# Mutations in a minibinder against Rpo11

The target was DNA-directed RNA polymerase subunit Rpo11.

Target sequence: MEVELRKLARNEVVIRLAGEDHTLGNLIAKMALRHPNVKMAAYTIEHPLNGSPVIRIITDGRKDSIVVLREVLSEARSLSLQLLKVLESRVKALKVEGSNV

Starting binder sequence: SEEEEELEELEKGLKYLQRKLKKFIIAINIIAMAIIEELAEEAEEEDEEAEEEDEEAKAEEEEDKALMEEIVEDINEFQEEVEEEEEEEEEN

Here is the predicted structure of the unmutated complex.
């Protein structure tokens, strides 16, 4: 996966994800919409046949757009790690129940 | 028995979700590395124009370096875990 970041303005940043599918781009855009400084986040494909996913984020301009994006990804990482820990615990519990039966 | 089959189906589904989540965390970490590198480049350009140094700015740079190291470790760890899980499926 290759990442290109392009800051278009204080309130606008674009992320190109080369080599990734639509699921990641859509999920990142939805996570960005959760941030209070984000006004719009959209996921698009430049070209239907061979274009890379592009995520465009427009903020309210109260913070630099790159700083807002950093906060979005930090939150997404934290939540994903917490969820991963829960999933690992549930899988482990299933193995213990199987051993006891 | 139906109970054993239901547990096996649930376990397969949870492992699938777990693998997808690890791949998502890897992708988030790669993007975060690119952001930290971009912010570091911007700080260098600003320091050349501004002669005043700020102890808060230096502390933020040290925190970013420590975060970068943690992110790289997470990427390597999760990539190894995903590869091991895919190899186990092929052996079945």
């Amino acid at each position: 996966m290759e990442v290109e970041l392009r800051k278009l303005a204080r309130n606008e940043v674009v992320i190109r994800l080369a080599g990734e599918d639509h699921t990641l781009g859509n999920l990142i855009a939805k996570m960005a919409l959760r941030h209070p400084n984000v006004k719009m986040a959209a996921y698009t494909i430049e070209h239907p046949l061979n274009g890379s996913p592009v995520i465009r984020i427009i903020t309210d301009g109260r913070k630099d757009s790159i700083v807002v994006l950093r906060e979005v990804l930090s939150e997404a990482r934290s939540l994903s790690l917490q969820l991963l820990k829960v999933l690992e615990s549930r899988v482990k519990a299933l193995k213990v129940e199987g051993s006891n039966v | 028995s139906e109970e054993e089959e239901e547990l096996e189906e649930l376990e397969k589904g949870l492992k699938y979700l777990q693998r997808k989540l690890k791949k998502f965390i890897i992708a988030i970490n790669i993007i975060a590395m690119a952001i930290i590198e971009e912010l570091a480049e911007e700080a260098e350009e600003e320091d050349e124009e501004a002669e005043e140094e700020d102890e808060e700015a230096k502390a933020e740079e040290e925190e970013d370096k420590a975060l970068m190291e943690e992110i790289v470790e997470d990427i390597n760890e999760f990539q190894e875990e995903v590869e091991e899980e895919e190899e186990e499926e092929e052996e079945n």

Nothing was measured in the laboratory; all structures and effects on binding were computed.

(1) The first variant was E11→K + I28→K + I31→K, all in the binder's first helix. E11 had grazed target L94 and K95, I28 had rested against target L73, A76 and R77, and I31 against target V3, L17 and L73. Here the mutations sharply lowered predicted binding, and the starting sequence remained the working design. No reliable bound arrangement emerged, plausibly because lysines replaced isoleucines on a largely nonpolar surface.

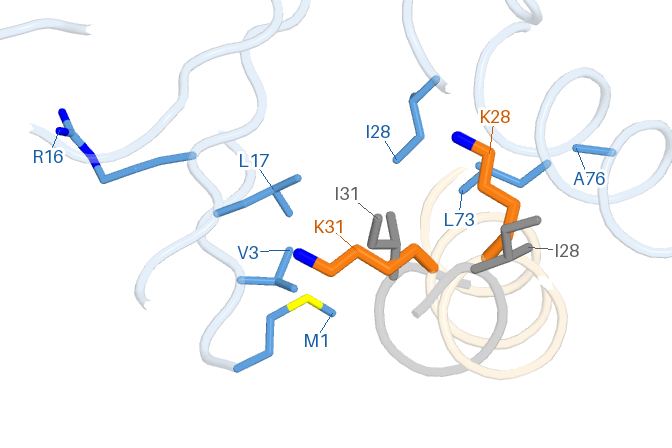
I28→K + I31→K, overlaid on the earlier pose near target V3, L17, L73 and A76, with old side chains gray, new ones orange and target residues blue. These views use one predicted model apiece and draw its polar contacts as dashes; the text goes by what most predictions agree on, which may be fewer bonds.

(2) F24→L replaced a ring that lay against target L27. From what the model said, it likely enhanced binding greatly, and it entered the working design. The leucine kept that contact, while binder I28 reached target L27, binder I31 reached target I28, and binder E38 reached target I66. The smaller side chain may have let the helix settle closer.

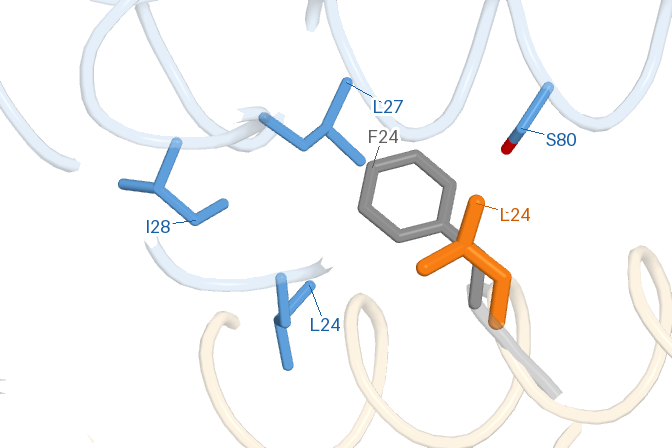
F24→L beside target L24, L27, I28 and S80.

(3) L10→E + A32→L changed a leucine touching target L94 and an alanine just brushing target L73. The pair likely made the binder neither tighter nor looser in the prediction, and it was not retained. E10 still touched L94 and formed a salt bridge with target R90, while L32 met target R70 and L73. Binder I28 and I31 lost their recently gained contacts, perhaps offsetting these additions.

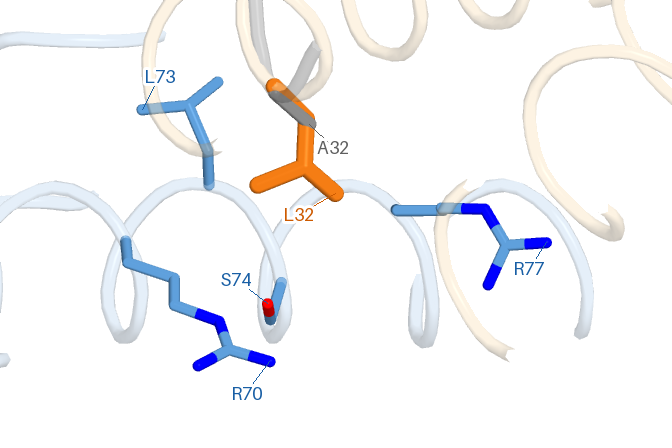
A32→L beside target R70, L73, S74 and R77.

(4) In Y16→R + L21→T + I71→L, Y16 had lacked a lasting target contact, L21 had touched target S80, L83 and L84, and I71, in the second helix, had skimmed target R77. According to the prediction, this variant bound better than the working design, which it replaced. R16 remained unengaged, T21 kept L83 and L84, and L71 settled against R77; binder L17 also reached target L87. Improved fit at either helix could explain the gain, but no mutation was tested alone.

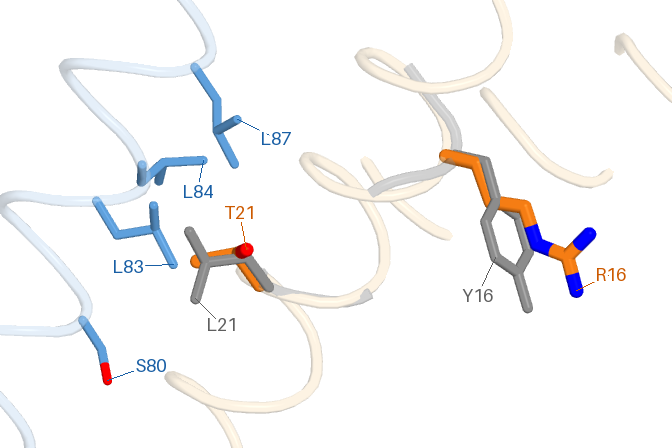
L21→T + Y16→R, with target S80, L83, L84 and L87.

(5) Q18→R + I35→Y + D64→E followed. Q18 had touched target L87 and E88, I35 had nestled among target L5, L69, R70 and L73, and binder D64 had formed a salt bridge with R70. In modelled binding, the variant was far inferior to the working design and was dropped. R18 kept the same partners, but Y35 touched only target I66 and R70, and E64 lost the bridge. The ring may have been too bulky for the isoleucine's niche.

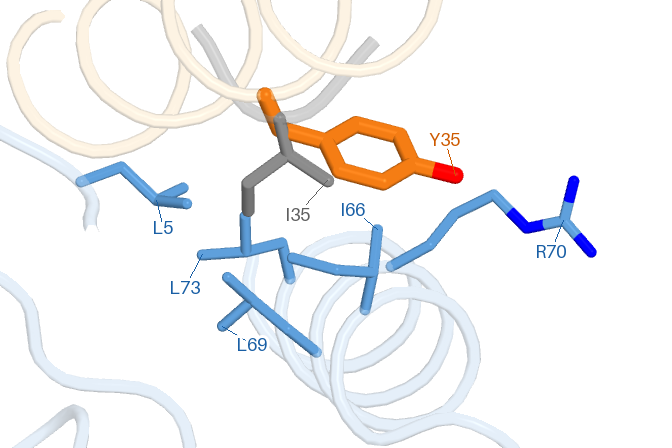
I35→Y among target L5, I66, L69, R70 and L73.

(6) I25→K + A34→L + F78→L altered residues lying respectively against target S80, L81 and L84, against target V3, and against target L81 and L84. With these mutations, the binder was expected to bind far less avidly, and they were discarded. The model could not place the variant with confidence. A charge facing the target's leucines was a plausible cause, although either size change could have contributed.

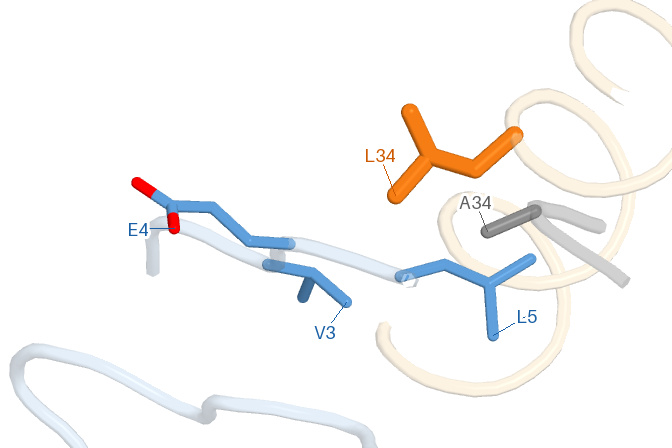
A34→L beside target V3, E4 and L5.

(7) In I28→D + E42→Y, binder I28 had contacted target A76 and R77, while E42 had formed a salt bridge with target K7 close to the like-charged target D64. Here the pair greatly lowered predicted binding and was not kept. No dependable complex was obtained. As with the earlier lysine, a charge at position 28 may have been costly to shield from water, though neither substitution was isolated.

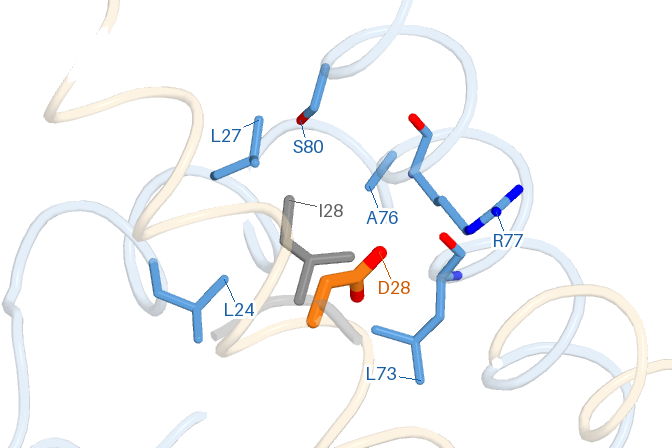
I28→D near target L73, A76, R77 and S80.

(8) L10→M + I25→K changed the leucine beside target L94 and the isoleucine against target S80, L81 and L84. From what the model said, it likely diminished binding severely, so the working design stood. Again the binder had no trustworthy placement. Since methionine is a mild substitute for leucine, suspicion fell on the lysine shared with variant 6.

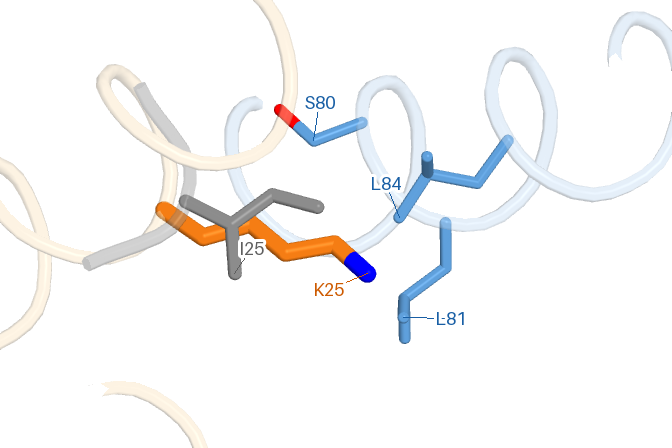
I25→K facing target S80, L81 and L84.

(9) In Q18→K + T21→Q + E42→N, Q18 had touched target L87 and E88, T21 had touched target L83 and L84, and E42 had paired with target K7. The combination was predicted to make a much looser binder and was set aside. K18 formed a salt bridge with E88, but Q21 kept only L84 and N42 disengaged. The binder shifted, separating its L10 from target L94, L14 from target R90 and K15 from target V91. These losses apparently outweighed the new bridge.

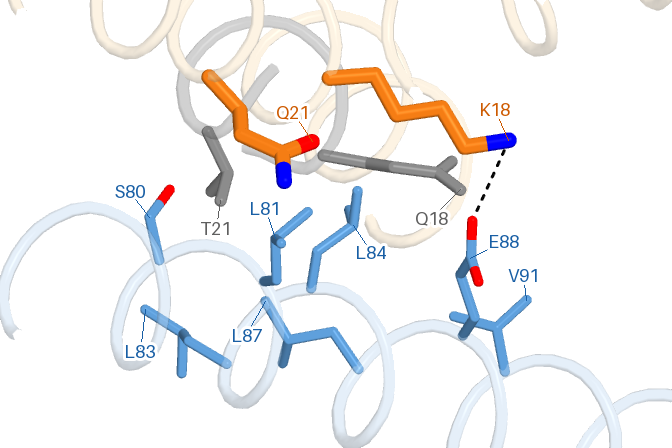
Q18→K + T21→Q near target L83, L84, L87 and E88.

(10) L7→Y + K22→S replaced a leucine at the fringe of target L94 and G98 and a lysine lying against target L84. In terms of computed binding, the variant was far inferior to the working design and was abandoned. Y7 engaged L94, whereas S22 scarcely reached L84. Lysine's long hydrocarbon stem may have covered that leucine in a way serine could not, although the tyrosine could not be excluded as the cause.

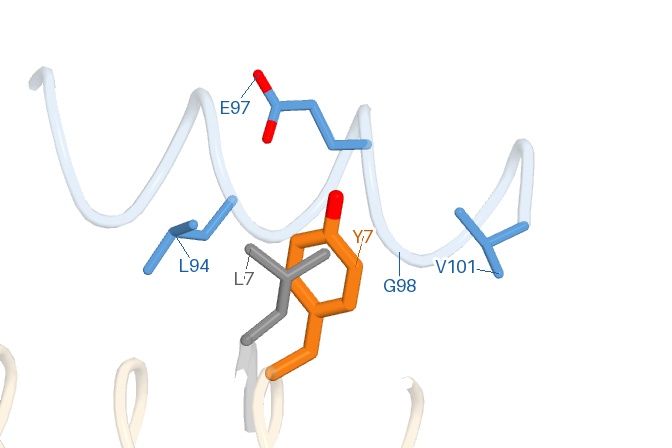
L7→Y near target L94, E97, G98 and V101.

(11) E70→G replaced a second-helix glutamate that formed a salt bridge with target R77. With it, the binder was expected to bind less avidly, so the glutamate stayed. Glycine made no lasting contact, and the other contacts were unchanged. The missing bridge probably mattered, perhaps together with glycine's tendency to destabilize helices.

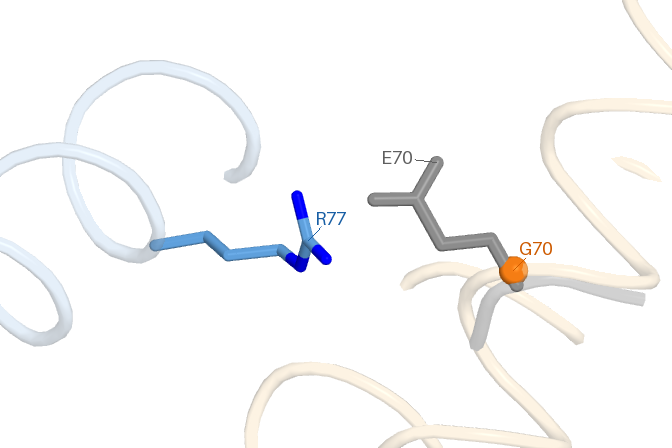
E70→G opposite target R77.

(12) In E11→T + A27→G, E11 had by now come to rest against target K95, and A27 against target M1 and L24. Here the mutations lowered predicted binding steeply and were rejected. Without a credible bound structure, contacts could not explain the result. Both new residues favor helices less than the originals, so a less stable first helix was one possibility.

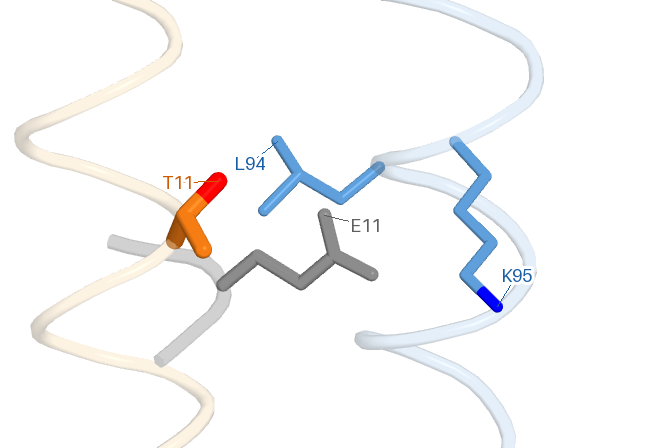
E11→T, overlaid on the earlier pose beside target L94 and K95.

(13) A32→L + E42→Q changed an alanine that now had no persistent target contact and the glutamate near target K7 and D64. From what the model said, the pair likely enhanced binding, and it joined the working design. L32 lay against target R70 and L73, while Q42 only grazed target K7, D64 and I66, giving up both the salt bridge and the like-charge proximity. Added packing or relieved repulsion might have helped; A32→L had brought no net gain in variant 3, so it could not be credited alone.

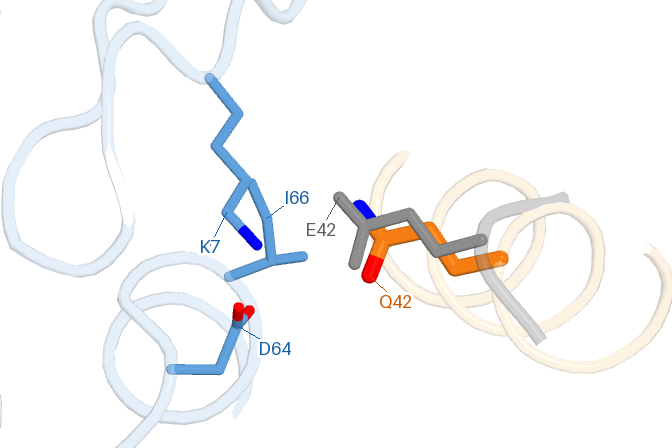
E42→Q near target K7, D64 and I66.

(14) In L14→I + D64→Q + F78→I, L14 had touched target R90 and V91, binder D64 had paired with target R70, and F78 had covered target L81 and L84. The modelled variant was likely a looser binder than the working design and was not adopted. I14 added target L87, but Q64 and I78 both lost contact, suggesting that the second helix had surrendered useful support.

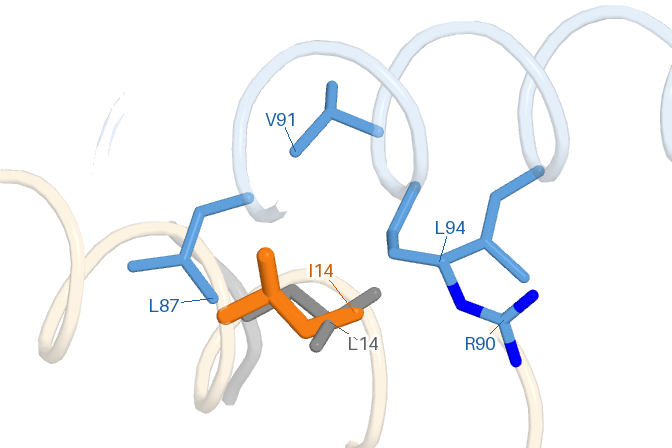
L14→I among target L87, R90, V91 and L94.

(15) I36→N replaced an isoleucine in marginal contact with target R70. According to the prediction, the variant bound worse than the working design, which kept I36. N36 formed a hydrogen bond with R70, and nearby binder residues gained contacts, so the interface did not explain the decline. Asparagine's poor helix propensity may have been responsible.

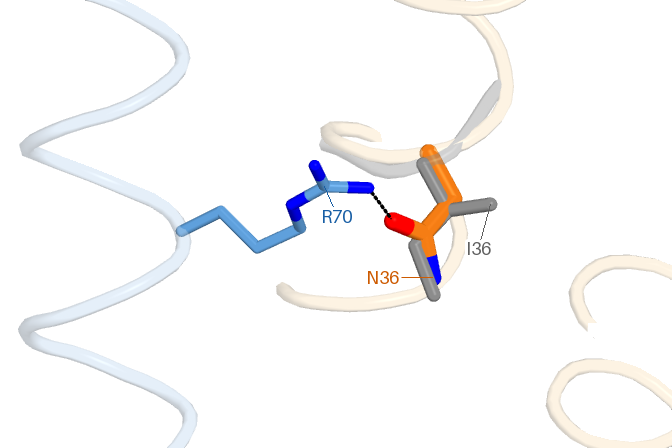
I36→N beside target R70.

(16) L10→E, now alone, changed the leucine against target L94. According to the prediction, it bound about as well as the working design, and it was not carried forward. E10 preserved the L94 contact and again formed a salt bridge with target R90. The attraction may merely have repaid the cost of partly desolvating the charges.

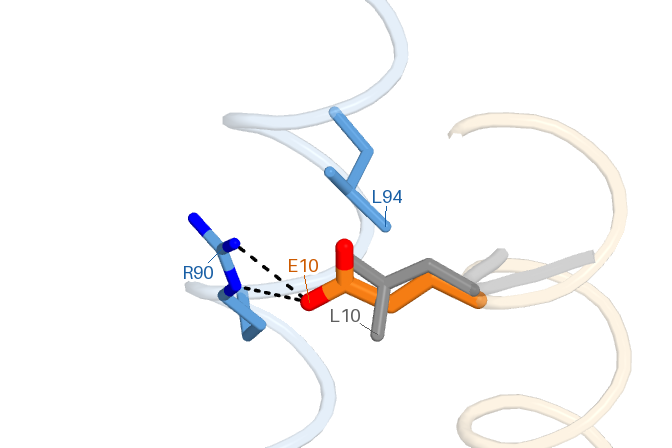
L10→E beside target R90 and L94.

The best design overall was variant 13, carrying Y16→R + L21→T + F24→L + A32→L + E42→Q + I71→L. It was predicted to bind far better than the starting design, with a confidently modelled interface.

Final binder sequence: SEEEEELEELEKGLKRLQRKTKKLIIAINIILMAIIEELAEQAEEEDEEAEEEDEEAKAEEEEDKALMEELVEDINEFQEEVEEEEEEEEEN

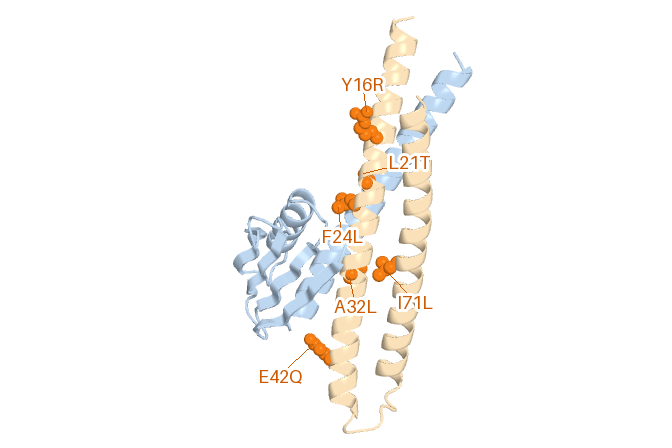
The final complex, with the target pale blue, the binder pale orange and the side chains that differ from the start as orange spheres.

The predictions favored a mostly nonpolar first-helix face with well-matched side-chain sizes: binder I25 against target L81 and L84, I28 against target A76 and R77, and I31, L32 and I35 around target L73. Leucine was preferred to phenylalanine at binder position 24, the only gain traced to a single mutation. Binder L14, L17, Q18, T21 and K22 extended this face along the target helix from L83 to V91, while position 10 accepted leucine or glutamate. On the second helix, the favored design placed acidic D64 opposite target R70, acidic E70 and D74 with nonpolar L71 around target R77, and aromatic F78 over target L81 and L84.

The predictions disfavored glycine at binder position 70 and asparagine at 36. Less certainly, because the mutations came in combination, they argued against charges at 25, 28 and 31, a bulky ring at 35, smaller residues at 22, 27 and 78, and replacing the aspartate at 64. A new salt bridge or hydrogen bond was not in itself enough to improve predicted binding.